The target is a TIR domain-containing protein from Actinomycetes.

Target sequence: MGYEWDVFLSYTRNGGGDVWVREHFYRALREWLGNEMADEPRIFVDWDQDGGTSWPDSLERALLRSKVMVAVLSPPYFRSAWCLAEWESMWERHRALGYGTTDHPRHLILAVRYADGQHFPAEAQSTLLRDFTPWNKPLAYEVYSRSAQYEHFYTAVQQFAEEVAKRIEEVPPWNPEWRVVRPPLKPGLPPGPLPRL

Starting nanobody, numbered sequentially along the chain: QVQLVESGGGLVQAGGSLRLSCAASESPYSSGPMGWFRQAPGPEREFVATIRLSDGSTYYRNSVKGRFTISRDNAKNTVYLQMNNMKPEDTAVYYCAAGLTLDVDDPGLYHYWGQGTQVTVSS

Folding the sequences together gives this model.
């Protein structure tokens, strides 16, 4: 029992982010982390969010057992009950450990700006490490990889992955008692046994 | 861990007033929406009022606008709902909620909830 994943990749499928993450960001991040780490990086991504499970136990296990979160932020992210629960789970750990303070300025949530940012909550803005808005085209790999901008995108991911690798090396010992936040029950249901986190 | 505790509910006659308080055990957020939802008998939890902690912006359900006022005391990690000119239709369990959502009136996007306090308006 312990950490199972080096990175939990949190993103919303809305707003073009699905194509961009699947075709470009994930591929580049995995490659550059592999260049920074002795072992193959273990990156959790829930590619099949509607694969027959309601808020699956596998997602909760991954949140509990991931060293850091990489979050791809955009306004639709903050309208997703699942993304917010993912972010909140790591933020609860972050708070419990005293991270992101004057005494411990580093974060366990390592965010990139995919789109806009002026409307993000201040807590989320504090986790931003890199601005990817210049390179946020949701184009197929075969098209985008031939563009002049793609080399700059790839270099930006390399720099981001260097920071991610540092944070992975610095995580505390795993604690089975860390909390995982769940999304609320479907809207319109009576208040039953809701999470009391 | 963050806990939200409502108080101030009870029985009031139509036209009367109540003031609800929601105290947080720790500040859940410095910038997101915090406020009130309610549930009468039936399946739906309905938006009442929120205040965005970053800038103090307030948002109200149309049917309570002008009668209810939401306010905050950041030093006490507390949000208040002043309910004036109350009507029988205001009868419900009132729930405090906190989150980081951009859609402040969607209860499905709030992850911290209180246990609820009963408000009953008699005619």
């Amino acid at each position: 029992m312990g950490y199972e994943w080096d990175v939990f990749l949190s993103y919303t499928r809305n707003g073009g982010g699905d194509v961009w993450v699947r075709e470009h960001f994930y591929r580049a991040l995995r490659e550059w982390l592999g260049n920074e780490m002795a072992d193959e990086p273990r990156i959790f991504v829930d590619w099949d969010q509607d694969g027959g499970t309601s808020w699956p136990d596998s997602l909760e296990r991954a949140l509990l057992r991931s060293k850091v979160m990489v979050a791809v932020l955009s306004p639709p992210y903050f309208r997703s009950a699942w993304c917010l629960a993912e972010w909140e789970s790591m933020w609860e750990r972050h708070r419990a450990l005293g991270y992101g303070t004057t005494d411990h300025p580093r974060h366990l949530i390592l965010a990139v700006r995919y789109a806009d940012g002026q409307h993000f909550p201040a807590e989320a803005q504090s986790t931003l490490l890199r601005d990817f808005t210049p390179w946020n085209k949701p184009l197929a790999y075969e098209v985008y990889s031939r563009s002049a901008q793609y080399e700059h995108f790839y270099t930006a991911v390399q720099q981001f992955a260097e920071e991610v690798a540092k944070r992975i090396e610095e995580v505390p010992p795993w604690n089975p008692e860390w909390r995982v936040v769940r999304p609320p029950l479907k809207p319109g249901l009576p208040p039953g046994p809701l999470p009391r986190l | 861990q963050v806990q939200l505790v409502e108080s101030g509910g009870g029985l009031v006659q139509a036209g009367g007033s109540l003031r609800l308080s929601c105290a947080a055990s720790e500040s859940p957020y410095s910038s997101g929406p915090m406020g009130w939802f309610r549930q009468a008998p039936g399946p739906e939890r309905e938006f009442v009022a929120t205040i965005r902690l970053s800038d103090g912006s307030t948002y109200y359900r149309n049917s309570v606008k002008g009668r209810f006022t939401i306010s905050r005391d950041n030093a006490k990690n507390t949000v208040y709902l002043q309910m004036n000119n109350m009507k029988p239709e205001d009868t419900a369990v009132y729930y405090c909620a906190a989150g980081l959502t951009l859609d402040v009136d969607d209860p499905g996007l709030y992850h911290y909830w209180g246990q609820g306090t009963q408000v009953t308006v008699s005619s």

All structures and outcomes here are computed predictions, untested by experiment.

The first variant carries S31→A in the nanobody's CDR1. In the starting design, which serves as the baseline, this serine rests against the target's P121 and A122 and hydrogen-bonds to the A122 backbone and to E123. The variant underperforms in silico. It has no reliable docked position from which to read new contacts, but since alanine is serine without its hydroxyl, the loss probably reflects hydrogen bonding by that group.

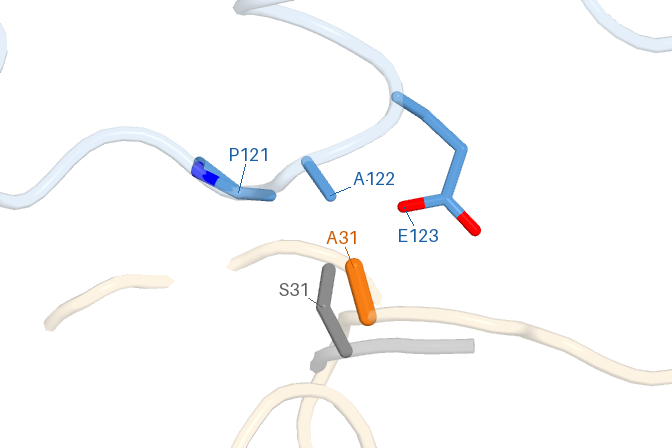
The nanobody's S31→A beside target residues P121, A122 and E123, with the old side chain in gray, the new one in orange and the target's residues in blue. The close-ups each come from a single predicted structure, whose polar contacts are dashed; the text counts only contacts that most of the models share.

S30→R in CDR1 is paired with P107→I in CDR3. S30 hydrogen-bonds to the target's E123 through both backbone and side chain, while P107 only grazes the target's P184. The modelled interface deteriorates sharply, and the nanobody's placement becomes uncertain. Arginine complements glutamate in charge, yet may be too long to replace a serine at close range. The loss of the proline could equally be responsible.

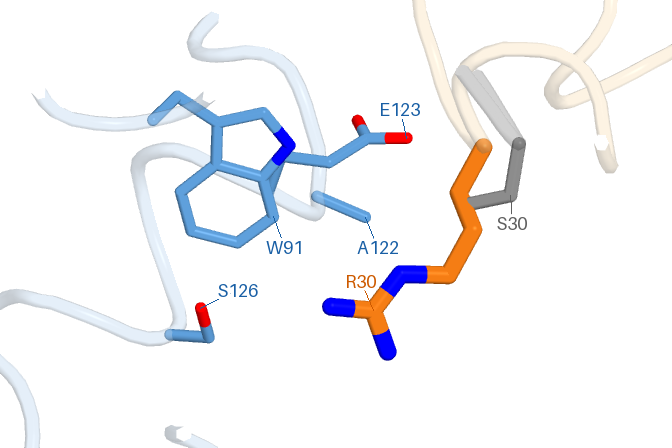
S30→R laid onto the baseline pose, near the target's W91, A122, E123 and S126.

D103→Q alters a CDR3 aspartate that lies against the target's R79 and forms a salt bridge with it. This variant underperforms the baseline in silico and yields no dependable pose. Glutamine can still form hydrogen bonds, but it is neutral and longer, which suggests that polarity alone is a poor substitute for a short acidic side chain opposite this arginine.

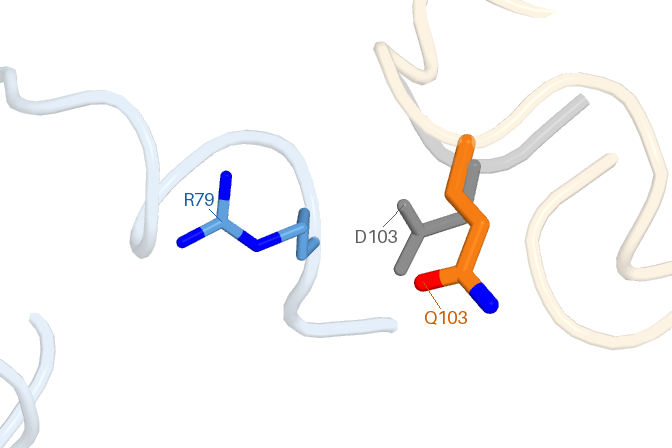
D103→Q with the target's R79.

The neighboring CDR3 position receives L102→Y. The leucine nestles among the target's P75, F78 and H119, and its backbone hydrogen-bonds to that of F78. With tyrosine, the modelled interface deteriorates greatly and no trustworthy arrangement emerges. A rigid ring tipped with a hydroxyl may fit badly where leucine sits, and a misfit here could also pull the two backbones apart.

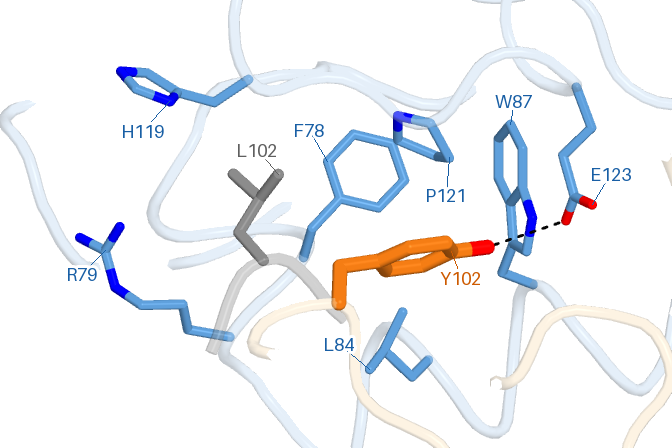
L102→Y among the target's F78, R79, L84, W87, H119, P121 and E123.

Y110→Q replaces a CDR3 tyrosine that makes only glancing contact with the target's P184. The variant underperforms in silico by a wide margin, with no well-defined pose. So faint a contact does not explain the result. The ring may instead support the conformation of CDR3 itself.

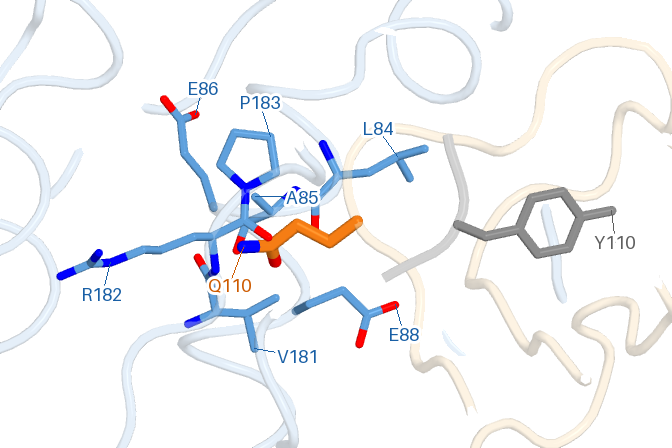
Y110→Q superimposed on the baseline pose, near the target's L84, A85, E88, V181 and P183.

In L109→T, the residue changed is a CDR3 leucine lying across the target's R79, S80 and A81. The modelled interface deteriorates severely, leaving the docking unresolved. Threonine is shorter, more polar and branched next to the backbone, so it probably cannot cover this stretch as leucine does.

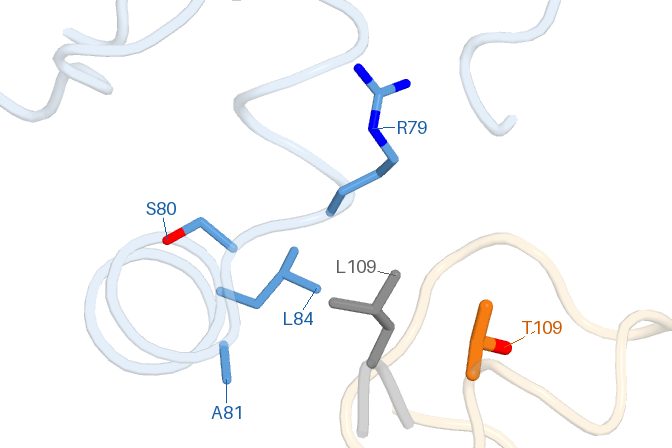
L109→T beside the target's R79, S80, A81 and L84.

Another variant combines Y29→W in CDR1 with Y110→G in CDR3. Y29 leans on the target's E88 and E123 and hydrogen-bonds to E88, whereas Y110 just brushes P184. The pair underperforms heavily in silico, and no convincing complex forms. Tryptophan adds bulk near the target's glutamates, but the earlier result with glutamine at 110 suggests that removing that tyrosine could suffice to explain the decline.

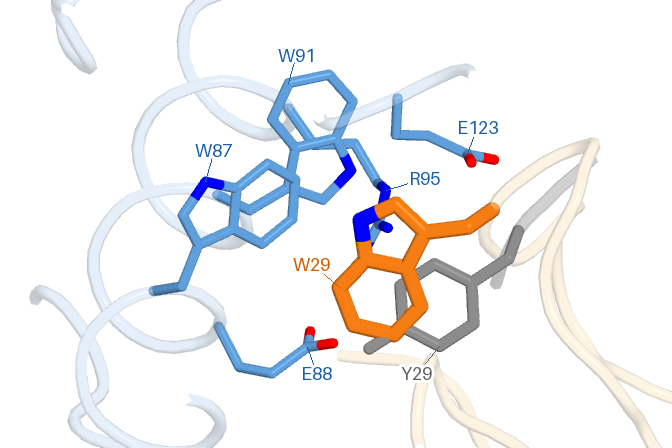
Y29→W placed on the baseline pose, with the target's W87, E88, W91, R95 and E123.

L109→F returns to the CDR3 leucine that covers the target's R79, S80 and A81. The modelled interface deteriorates markedly, again without a settled pose. Phenylalanine retains the nonpolar character but is larger and flatter. Taken with the threonine result, this suggests that the site selects for leucine's size and shape, and that hydrophobicity is not enough.

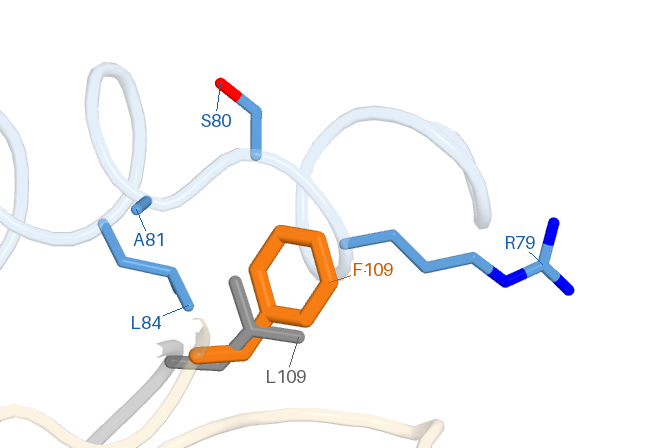
L109→F next to the target's R79, S80, A81 and L84.

P28→W in CDR1 comes with L100→S in CDR3. The backbone of P28 hydrogen-bonds to the target's R95, and L100 presses against the target's W87 and P121. In silico, the variant underperforms by a large margin and cannot be placed reliably. Serine would give up a nonpolar contact between two rings, a plausible cost, although its effect cannot be separated from that of the tryptophan.

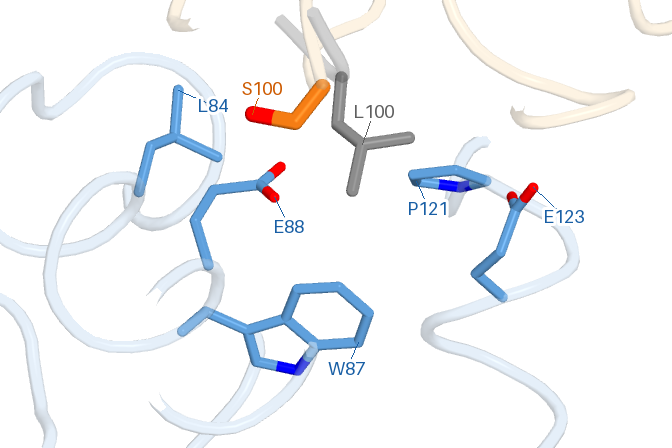
L100→S overlaid on the baseline pose, near the target's L84, W87, E88, P121 and E123.

Y29→D and L102→M are introduced together. The CDR1 tyrosine contacts the target's E88 and E123, and the CDR3 leucine sits against P75, F78 and H119. The modelled interface deteriorates steeply, and the docking geometry is left in doubt. Methionine is nonpolar, but its flexible, unbranched chain may fill the leucine's site less well. Aspartate also shortens and charges position 29, and neither mutation can be singled out.

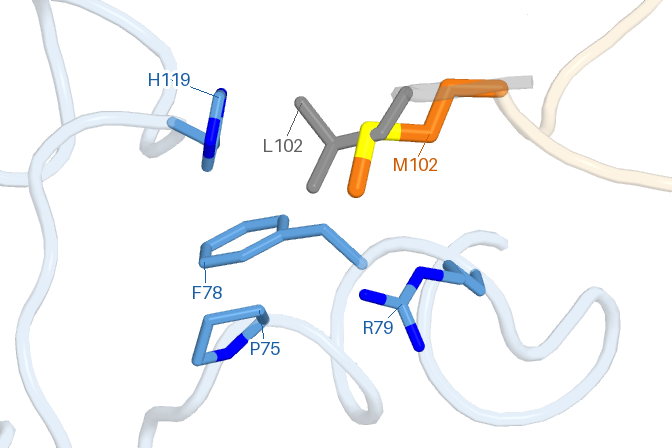
L102→M with the target's P75, F78, R79 and H119.

P107→G, made alone, changes the CDR3 proline that skims the target's P184. This variant underperforms strongly in silico and has no credible pose. With so little direct contact at stake, the likelier cause lies within the loop: proline restricts the backbone, whereas glycine gives it the most freedom.

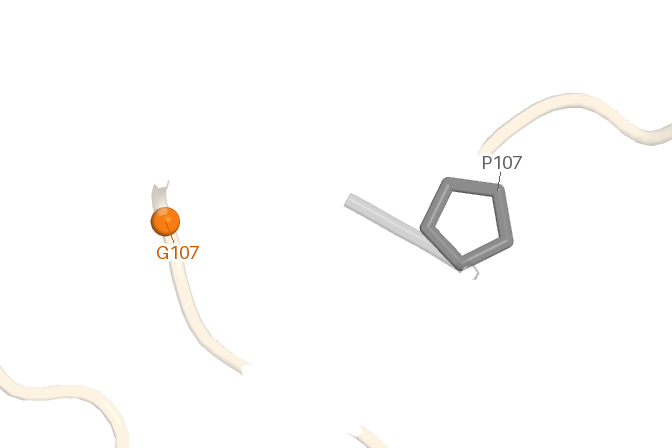
P107→G laid onto the baseline pose, with no target residue close enough to be drawn.

H111→L changes a CDR3 histidine that sits against the target's helical L84 and A85 and its loop residues V181, P183 and P184. The variant outperforms the starting design in silico. Leucine keeps the contacts with L84, A85 and V181, leaves the two prolines and reaches E88. Elsewhere, the nanobody's P107 now meets the target's G188, its Y112 meets E88, and its W113 meets P190. A nonpolar side chain probably suits this largely aliphatic patch better than a polar imidazole, and may let the neighboring residues settle closer. H111→L is carried forward in the new baseline.

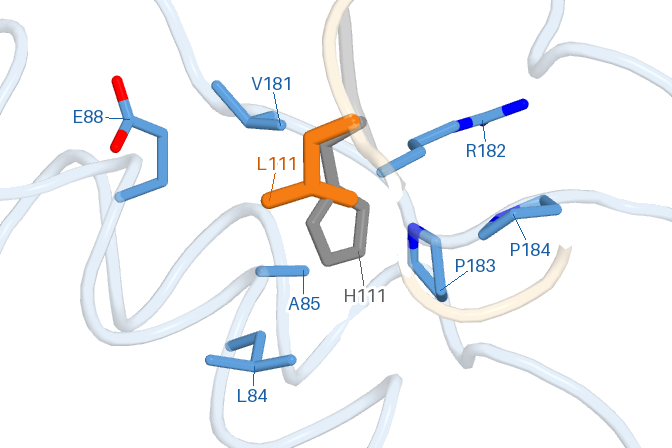
H111→L among the target's L84, A85, E88, V181, P183 and P184.

On that background, D103→G and P107→E are made in CDR3. D103 supplies the salt bridge to the target's R79, and P107 rests on the target's G188. The modelled interface deteriorates substantially as the nanobody shifts position. G103 keeps no consistent contact, while E107 lies against the target's P187 and G188 and hydrogen-bonds to the G188 backbone. The framework's R45 gains a contact with the target's L189. However, the nanobody's T101 and L102 both lose their hydrogen bonds to the F78 backbone, and L102 parts from P75. The new peripheral contacts apparently cannot make up for a loosened core, though either mutation could have caused the shift.

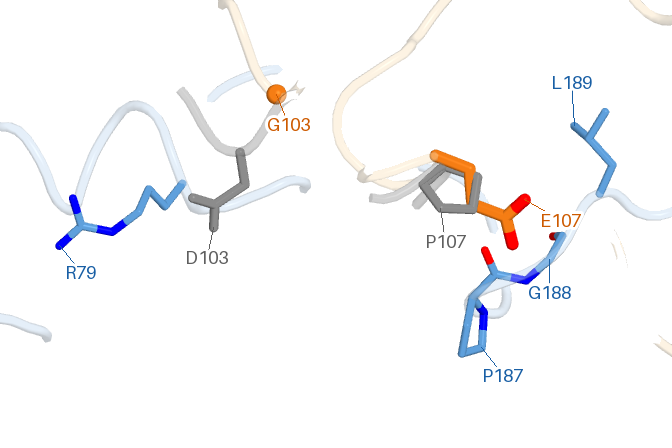
D103→G and P107→E with the target's R79, P187, G188 and L189.

G108→D and L111→E both place acids in CDR3. G108 lightly touches the target's A81 and P184, and L111 lies against L84, A85, E88 and V181. The variant underperforms the baseline drastically in silico, with no reliable pose. Glutamate at 111 would put a charge on a nonpolar patch and close to the target's own E88, which is probably unfavorable. Adding a side chain at 108 may also crowd or strain the loop.

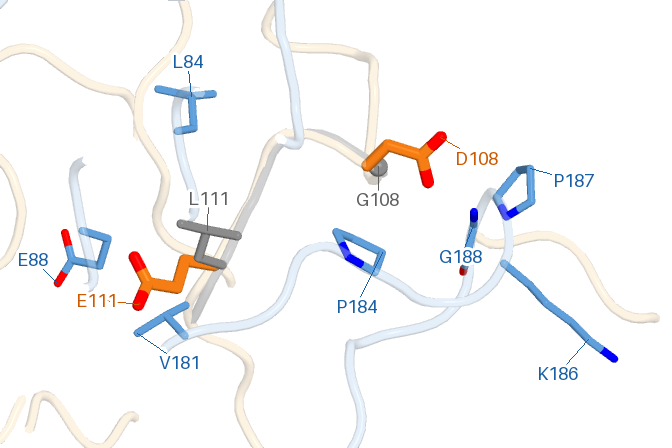
G108→D and L111→E superimposed on the baseline pose, near the target's L84, E88, V181, P184, K186, P187 and G188.

L102→I is combined with P107→K, both in CDR3. In the current baseline, L102 contacts the target's P75, F78, R79 and H119 and shares a backbone hydrogen bond with F78, while P107 touches G188. The modelled interface deteriorates. Isoleucine still meets P75, F78 and R79, but the H119 contact and the backbone hydrogen bond are absent. Lysine lies against P187 instead of G188. Moving a branch closer to the backbone may spoil the fit at 102, consistent with the other replacements there, but the lost proline may share the responsibility.

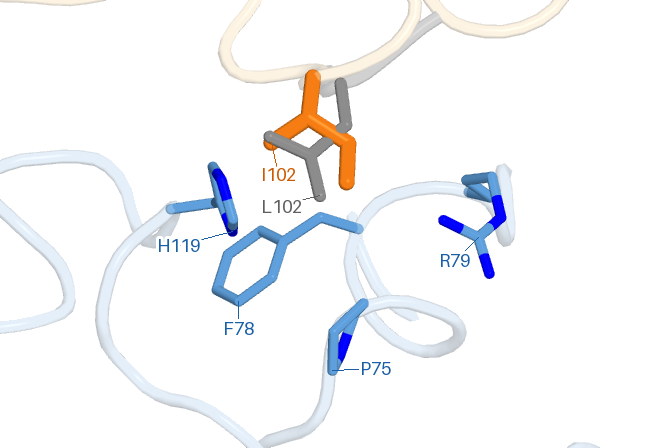
L102→I beside the target's P75, F78, R79 and H119.

P28→Y and Y29→E change adjacent positions in CDR1. P28 hydrogen-bonds through its backbone to the target's R95, and Y29 lies against E88 and E123 with a hydrogen bond to E88. This variant outperforms the baseline in silico. Y28 now rests against R95 in place of the backbone hydrogen bond, while E29 makes only marginal contact with E123. A backbone hydrogen bond to E123 passes from the nanobody's S30 to its S31, and S31 loses its contact with the target's P121, as does the framework's R45 with P190. An aromatic ring can lie favorably along an arginine, so Y28 offers a plausible explanation, as does a small rearrangement of CDR1. Neither mutation is tested alone, but the result shows that tyrosine at 29 is dispensable in this setting. Both are carried forward.

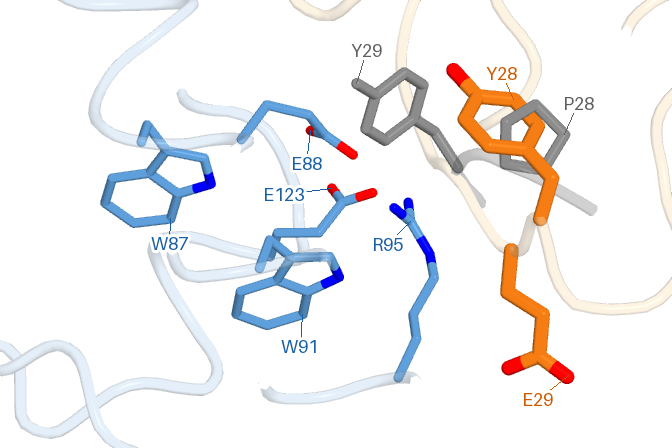
P28→Y and Y29→E with the target's W87, E88, W91, R95 and E123.

This last variant is the best overall, combining P28→Y, Y29→E and H111→L. It outperforms the starting design by a wide margin in silico, although its predicted interface is only moderately certain.

Final nanobody sequence: QVQLVESGGGLVQAGGSLRLSCAASESYESSGPMGWFRQAPGPEREFVATIRLSDGSTYYRNSVKGRFTISRDNAKNTVYLQMNNMKPEDTAVYYCAAGLTLDVDDPGLYLYWGQGTQVTVSS

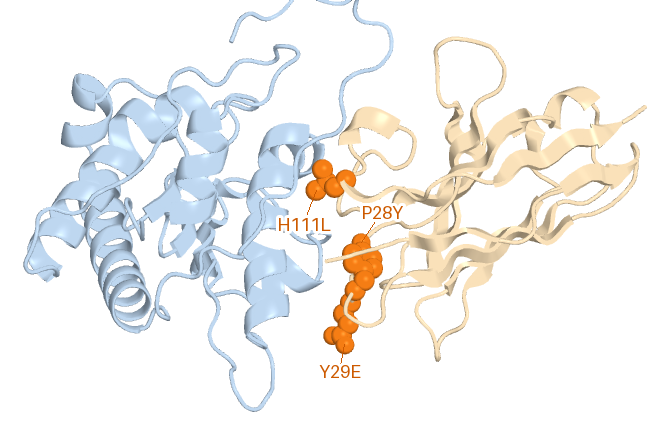
The whole final complex, with the target in pale blue, the nanobody in pale orange and the side chains that differ from the start as orange spheres.

Against this target, the predictions favor a CDR3 with closely fitted aliphatic side chains. Leucine suits nanobody position 102 against the target's P75, F78 and R79, position 109 along R79 to A81, and position 111 on L84, A85 and V181. Leucine at 100, against W87 and P121, also looks worth keeping, though it is changed only in a pair. Polar contacts surround this core: the nanobody's T101 and L102 hydrogen-bond to the target's F78 backbone, an aspartate at 103 pairs with R79, and Y112 hydrogen-bonds to E88 and E92. In CDR1, the predictions favor a small hydroxyl side chain at 31, and more tentatively at 30, facing the target's A122 and E123. They also favor tyrosine at 28 against R95, in combination with glutamate at 29.

The changes to avoid, on the same computed evidence, are aromatic rings at nanobody positions 102 and 109, a short polar residue at 109, loss of the charge at 103 and probably an acid at 111. P107 and Y110 are also best retained despite their sparse contact with the target, possibly because they hold CDR3 in the shape that presents its other side chains.